Researcher: The target is a DUF3791 domain-containing protein from Bacteroidales.

Target sequence: MNEQIDIPAELYEDEVVCFFADRYHTSTENVVRCFLVQDGICPEQENEPITFRLEDNEMEIMRGLIYGSHS

Starting nanobody, numbered sequentially along the chain: QVQLVETGGGLVQAGGSLRLSCAASGNLSDINVTGWYRQAPGKQRELVAAISRGGVTIYADSVQGRFTISRDNAKNAVYLQMNSLTPEDTAVYFCNAVRTRRYSPLWRKTYWGQGTQVTVSS

A model of the two together, with the target as the first chain:
């Protein structure tokens, strides 16, 4: 339980996140959820399976939008 | 705290090239993601390209292979090299920058430039 990451509400309207939602034919909420599952923050829920995968470069962009840079 | 100014737009014939520059008044090393967007008349603004602090890029399908985004933290600038231009690339081009803070997860700031016109004639 419990390594929750607070997601800024503005992220769901970010134009890069919207671009991914359009590319993968999904919602921005699902893009963020996919990111969190792929980054190992959240487990995939059996009743809400992830139906697409962000590529490695897309994941790096998402990390920059959410966490702040490591370097 | 960050002001963005685009330059390099103009009129070019189809098949030509332009290089857009986005000069930042703040320190780009504090900026996690920068990008270029465009808006043609009667259309929604769309992503053209984005680049992370570490140099990782994404591109819209319509520009892949023709456009190159880069950033130069020493010059505090972001660039878009646009090759093999077609009239469909005609738009106002905007740069933006997204800053976040790792230890303030609700803090996020997005900055936009004023835009620069690119017109591609046939």
């Amino acid at each position: 339980m419990n390594e929750q990451i607070d997601i800024p509400a503005e992220l769901y309207e970010d134009e890069v996140v919207c671009f991914f939602a359009d590319r993968y034919h999904t919602s921005t909420e699902n893009v963020v959820r996919c990111f969190l599952v792929q980054d190992g923050i959240c487990p995939e829920q059996e009743n809400e399976p992830i139906t697409f995968r962000l590529e490695d470069n897309e994941m790096e962009i998402m990390r920059g939008l959410i966490y702040g840079s490591h370097s | 705290q960050v002001q963005l100014v685009e330059t390099g737009g103009g009129l070019v014939q189809a098949g030509g090239s332009l290089r857009l520059s986005c000069a930042a008044s703040g320190n780009l090393s504090d900026i996690n993601v920068t990008g270029w967007y465009r808006q043609a008349p009667g259309k929604q603004r769309e992503l053209v390209a984005a680049i992370s602090r570490g140099g990782v890029t994404i591109y819209a399908d319509s520009v892949q292979g023709r456009f190159t985004i880069s950033r130069d933290n020493a010059k505090n600038a972001v660039y878009l090299q646009m090759n093999s231009l077609t009239p469909e690339d005609t738009a106002v081009y905007f740069c933006n920058a997204v800053r976040t803070r790792r230890y303030s997860p609700l803090w996020r700031k997005t900055y936009w430039g004023q835009g620069t016109q690119v017109t591609v004639s046939s």

Modeller: All structures and outcomes here are inferred from computed predictions, not measured.

Researcher: What does A50→N do in the nanobody's CDR2?

Modeller: It is expected to hurt badly. A50 only grazes the target's I61, and the variant has no reliable docked arrangement. A larger, polar amide may fit poorly beside that hydrophobic residue. The starting design remains the parent.

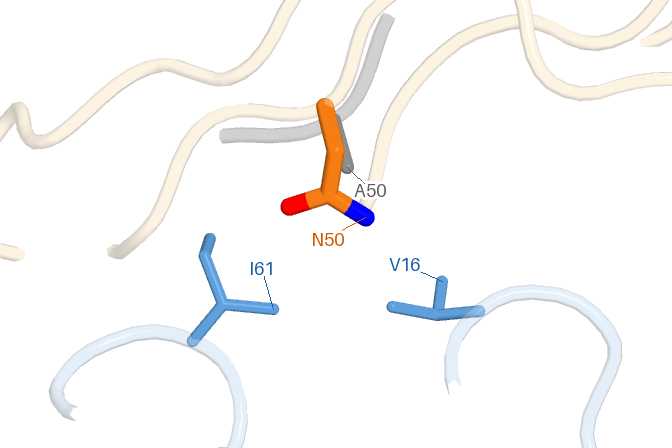
A50→N on the parent's pose near target V16 and I61, with the old side chain gray, the new one orange and target residues blue. These views use one predicted model apiece and draw its polar contacts as dashes; the text follows the consensus of the predictions, so the two can differ.

Researcher: And N32→S, in CDR1?

Modeller: That is predicted to bind far worse. N32 hydrogen-bonds to the backbone of target G64 and rests against G64 and G68. Serine can also form hydrogen bonds, but in this parent it leaves the placement uncertain, so the cause is unclear.

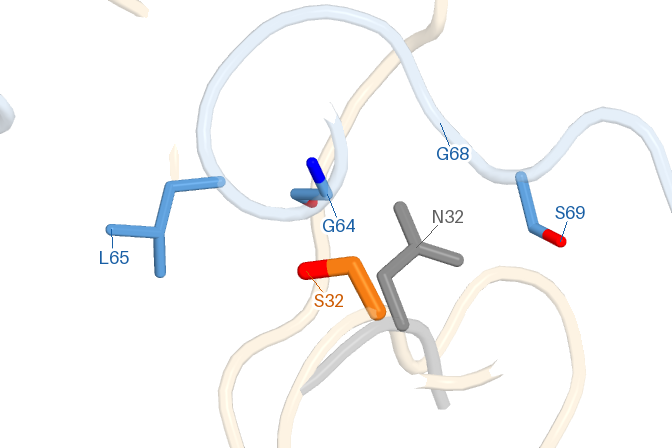
N32→S on the parent's pose, with target G64, L65, G68 and S69.

Researcher: What about L106→S in CDR3?

Modeller: A much weaker binder is expected, with no dependable pose. L106 merely brushes target D6, I7 and P8, too little to explain the loss. Its bulk might help shape the loop.

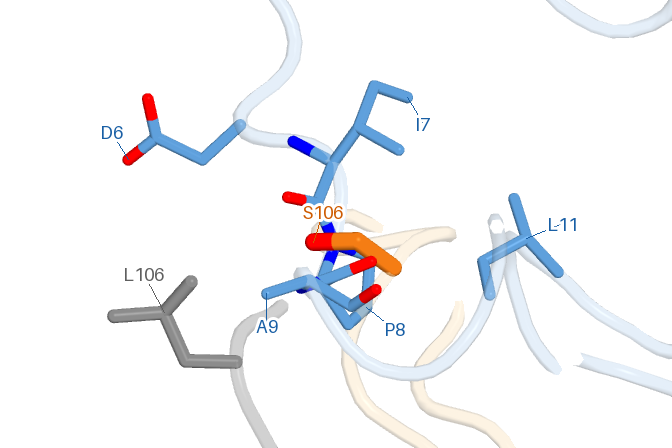
L106→S on the parent's pose, near target D6, I7, P8 and L11.

Researcher: How does R53→A fare in CDR2?

Modeller: It is predicted to be beneficial and becomes the parent. Arginine hydrogen-bonds to target S69, whereas alanine just skims H70. That bond seems dispensable, perhaps because it doesn't repay the cost of immobilizing a long, charged side chain.

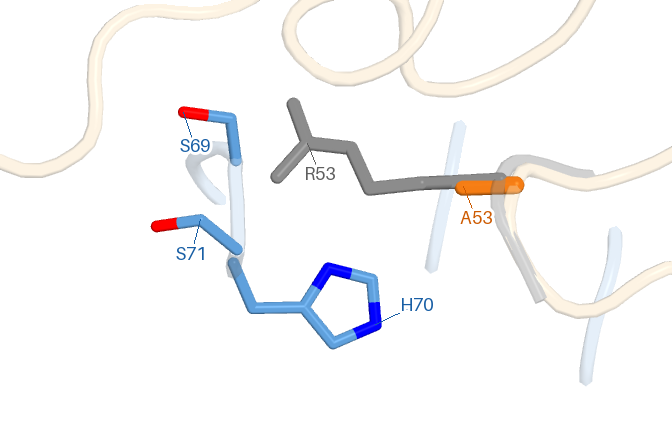
R53→A beside target S69, H70 and S71.

Researcher: Does K109→S in CDR3 matter?

Modeller: It is predicted to be neutral. Neither side chain holds a lasting target contact. Elsewhere, the binder's T100 gains a hydrogen bond to the backbone of target L65 and packing against G68, and its Y103 meets H70, without net benefit. The parent keeps K109.

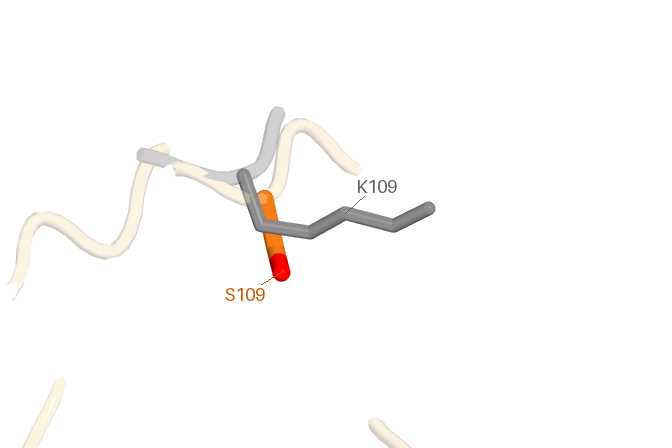
K109→S, with no target residue close enough to draw.

Researcher: What comes of D30→N + A50→L + S52→D + I58→R?

Modeller: The set is predicted to be strongly deleterious, leaving no trustworthy pose. In the parent, D30 has no steady contact, A50 grazes target I61, and S52 grazes E60 and I61. I58 nestles against target F19, F20, N57, E58 and I61. Arginine could disrupt that largely hydrophobic patch, and aspartate could repel E60, but no single replacement can be blamed.

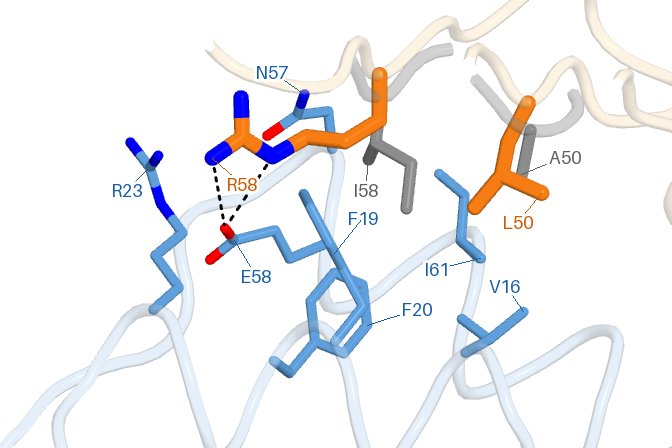
I58→R and A50→L among target V16, F19, F20, R23 and I61.

Researcher: And R101→K in CDR3?

Modeller: It is expected to hurt, so R101 stays. The charge is preserved, arginine has no persistent target contact, and lysine only brushes target G68. The contacts don't explain this one.

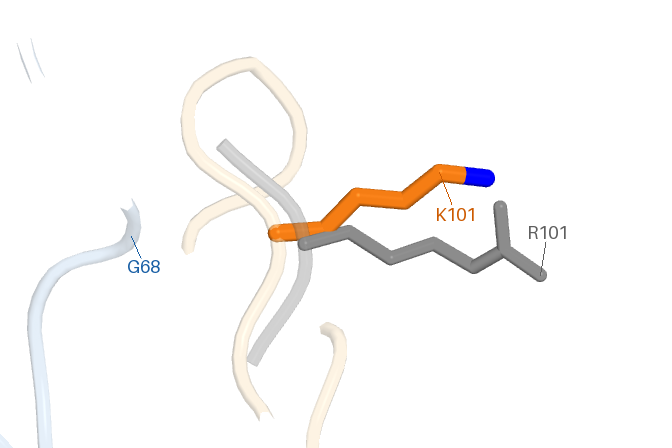
R101→K near target G68.

Researcher: What happens with S29→P + N32→L + R102→E + R108→Q?

Modeller: This variant is predicted to bind far worse and cannot be placed reliably. In the parent, S29 skims target H70, N32 hydrogen-bonds to the backbones of G64 and Y67, and R102 lies against G68. R108 forms a salt bridge with target D14 and a hydrogen bond to L65's backbone. Leucine cannot make side-chain hydrogen bonds and glutamine lacks the charge, though their effects aren't separable here.

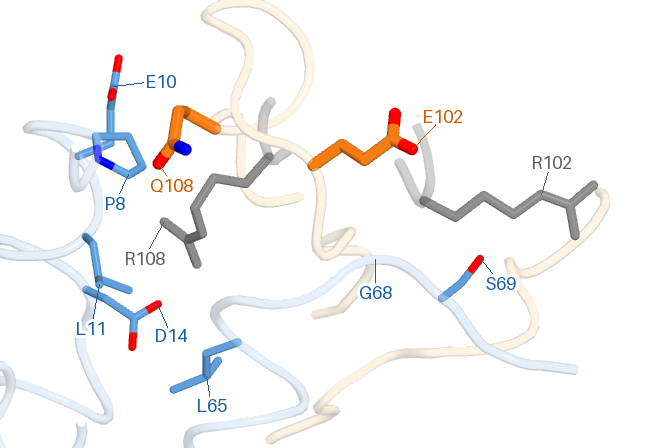
R108→Q and R102→E on the parent's pose, near target D14, L65 and G68.

Researcher: How about T57→R + R102→L + L106→I + R108→Q?

Modeller: A far weaker binder is expected, docked differently. Binder position 57 trades its backbone hydrogen bond with target N57 for a faint touch on I61. Position 102 leaves target G68, and 106 leaves D6 and P8. Q108 sits against D22, without arginine's bonds to D14 and L65. Both sets containing R108→Q fare poorly, which hints that the salt bridge matters without isolating it.

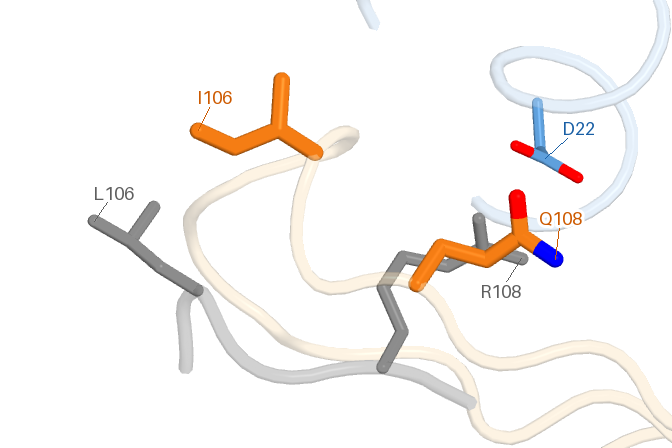
R108→Q and L106→I, with the old binder laid onto the new pose near target D22.

Researcher: And I58→E + R101→K + R102→F + L106→F?

Modeller: Together they are expected to hurt severely, and no convincing pose emerges. Glutamate puts a negative charge where isoleucine meets target F19, F20 and I61, next to the acidic E58. That is one plausible cause, but R101→K is already unfavorable alone, and the phenylalanines replace residues touching target G68, D6 and P8. The parent still carries only R53→A.

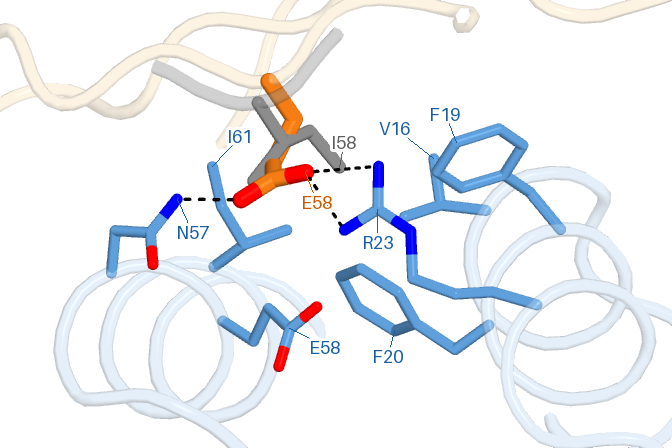
I58→E among target F19, F20, E58 and I61.

Researcher: What does T100→V do in CDR3?

Modeller: It is predicted to bind better and is carried forward. Threonine hydrogen-bonds to the backbones of target Y67 and G68, while the similarly shaped valine packs against L65 and G68. Swapping a hydroxyl for a methyl apparently suits this helix end, perhaps because nonpolar surface is easier to bury there.

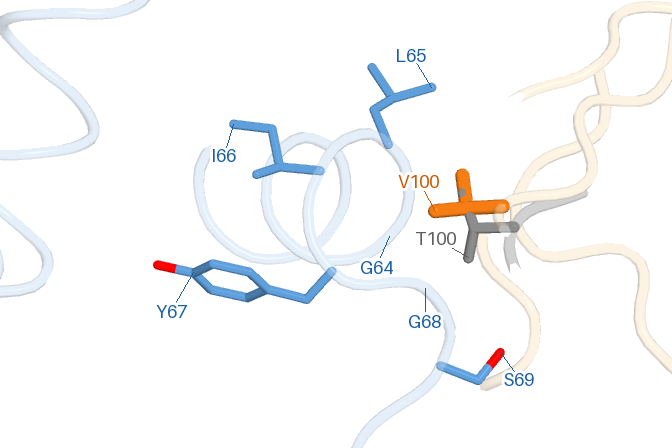
T100→V beside target L65, Y67 and G68.

Researcher: And V98→I, nearby?

Modeller: No real change is predicted. Both side chains lean on target L65, so the extra carbon seems tolerated but unrewarded. V98 stays.

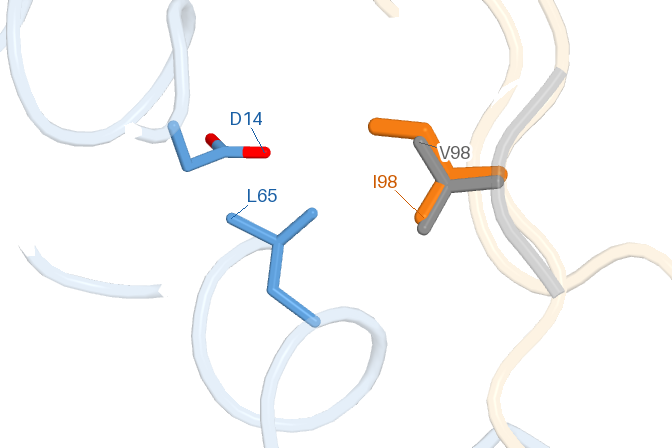
V98→I near target D14 and L65.

Researcher: What about R102→V?

Modeller: That is predicted to be neutral, and the parent keeps arginine. Either residue rests against target Y67, suggesting that this contact needs no positive charge.

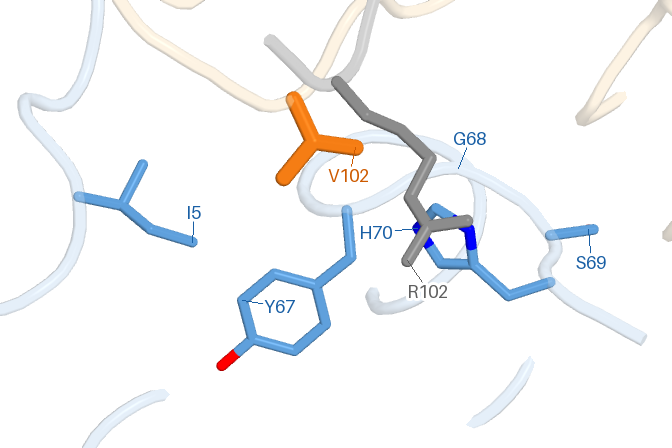
R102→V near target Y67, G68 and H70.

Researcher: How does V33→Y fare in CDR1?

Modeller: It is predicted to be highly deleterious. Valine fits against target G64 and L65. Tyrosine keeps L65, reaches V16 and hydrogen-bonds to D14, but loses G64. The binder's N32 also loses target G68, and its V98 loses L65. The ring probably crowds a snug spot, costing more than its new bond returns.

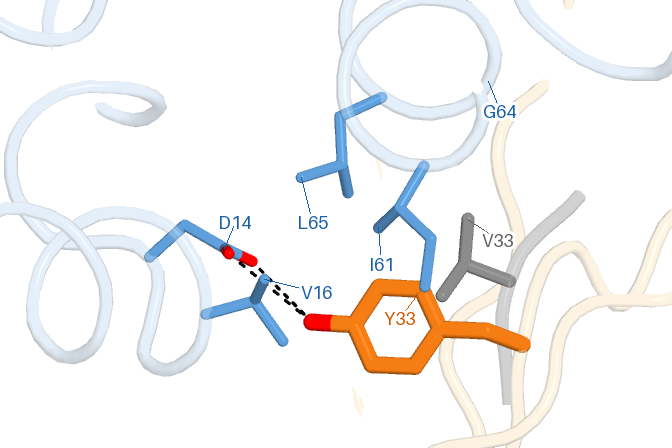
V33→Y among target D14, V16, G64 and L65.

Researcher: What follows from I31→F + N32→S + G55→D + L106→Y?

Modeller: A stronger binder is expected, and it becomes the parent. Y106 packs against target P8 and hydrogen-bonds to I66's backbone, where this parent's leucine has no steady contact. S32 exchanges asparagine's hydrogen bond to S69 for one to G64's backbone, and lies against G64, G68 and S69. F31 newly grazes S69, and position 55 still makes no lasting contact. The binder's V100 shifts from target L65 toward Y67.

Tyrosine's combination of ring and hydroxyl is an appealing explanation, but credit belongs to the set. N32→S alone is very unfavorable in the starting design, so its effect seems to depend on the surrounding sequence.

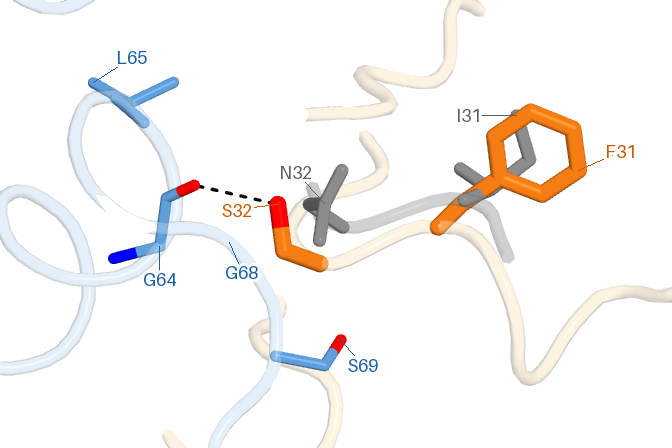
N32→S and I31→F near target G64, L65, G68 and S69.

Researcher: And I58→A?

Modeller: It is predicted to bind worse, so isoleucine stays. I58 packs against target F20, N57, E58 and I61, while alanine scarcely reaches N57 and I61. This isolated replacement suggests that the patch needs hydrophobic bulk.

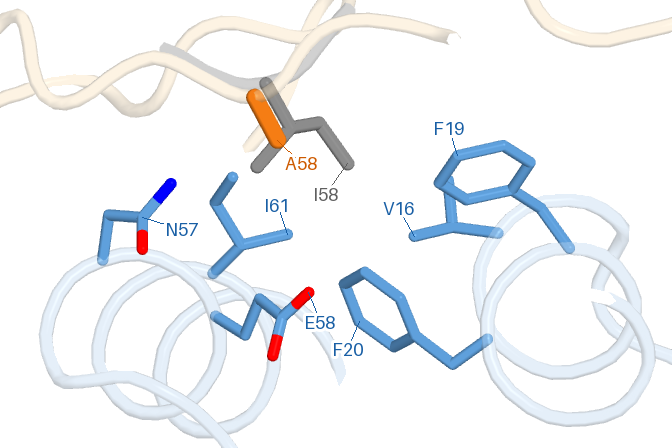
I58→A near target F20, N57, E58 and I61.

Researcher: What about its neighbor, T57→A?

Modeller: It is expected to make little difference. The hydrogen bond to target N57 comes from the binder's backbone, so alanine preserves it. The parent is unchanged.

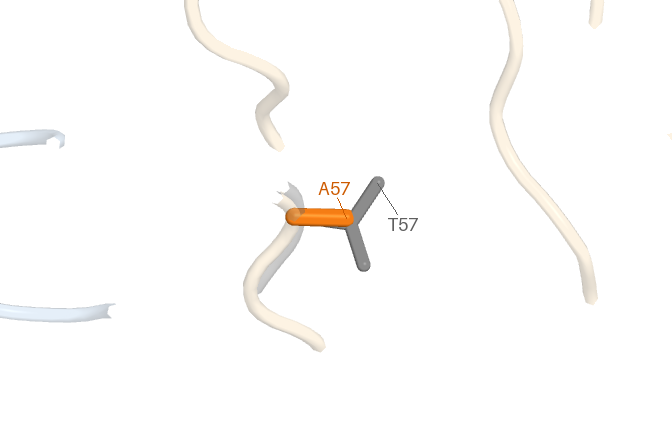
T57→A, with no target residue close enough to draw.

Researcher: And A53→S + I58→L + V100→I + R102→T?

Modeller: The combination is predicted to be neutral and isn't kept. S53 skims target S69, as alanine does. L58 retains F20 and I61 and adds F19, but loses N57 and E58. I100 adds L65 to valine's contacts with I66, Y67 and G68, while T102 loosens the contact with Y67. Similar hydrophobic residues appear acceptable at 58 and 100, though gains and losses could be cancelling.

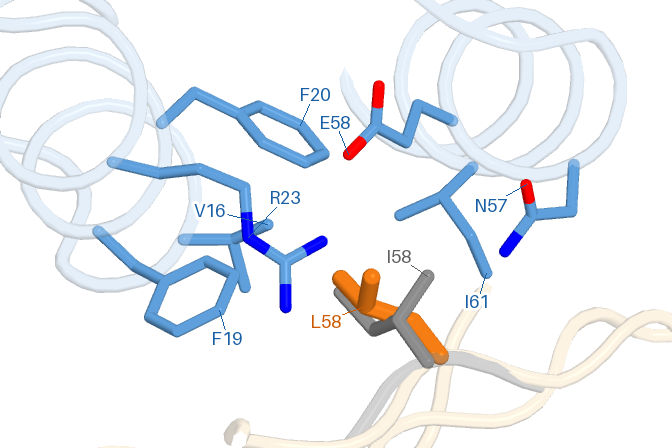
I58→L among target F19, F20, E58 and I61.

Researcher: Which design comes out best?

Modeller: The one carrying I31→F + N32→S + R53→A + G55→D + T100→V + L106→Y. It is predicted to bind far better than the start, with a confidently modelled interface.

Final sequence: QVQLVETGGGLVQAGGSLRLSCAASGNLSDFSVTGWYRQAPGKQRELVAAISAGDVTIYADSVQGRFTISRDNAKNAVYLQMNSLTPEDTAVYFCNAVRVRRYSPYWRKTYWGQGTQVTVSS

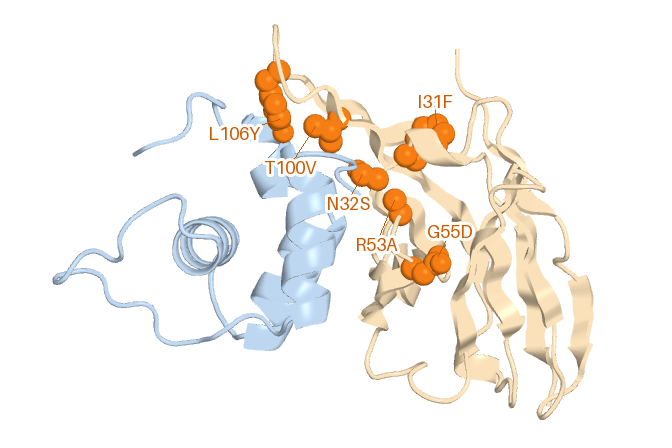
The final complex, with the target pale blue, the binder pale orange and side chains that differ from the start as orange spheres.

Researcher: So what does this target want from a binder?

Modeller: The predictions favor fitted nonpolar side chains against its helices: valine at binder position 33 against G64 and L65, isoleucine or perhaps leucine at 58 against F20 and I61, and valine at 100 against I66, Y67 and G68. Alanine is preferred to arginine at 53. Serine at 32 and tyrosine at 106 bond to the target's backbone, but are supported only as part of their set.

Around these, the binder's R108, R45 and D61 form salt bridges with target D14, E15 and R23, respectively. Its backbone at 57 and 59 bonds to target N57 and R23. Framework Y37 and W112 cover target E15, and L47 covers F19. None of these side chains is tested alone except T57, which can become alanine.

The predictions argue against tyrosine at binder position 33, asparagine at 50, alanine at 58, lysine at 101 and serine at 106. Less certainly, they discourage a charge at 58 or losing arginine at 108. An added hydrogen bond is not enough if it disturbs the packing around it.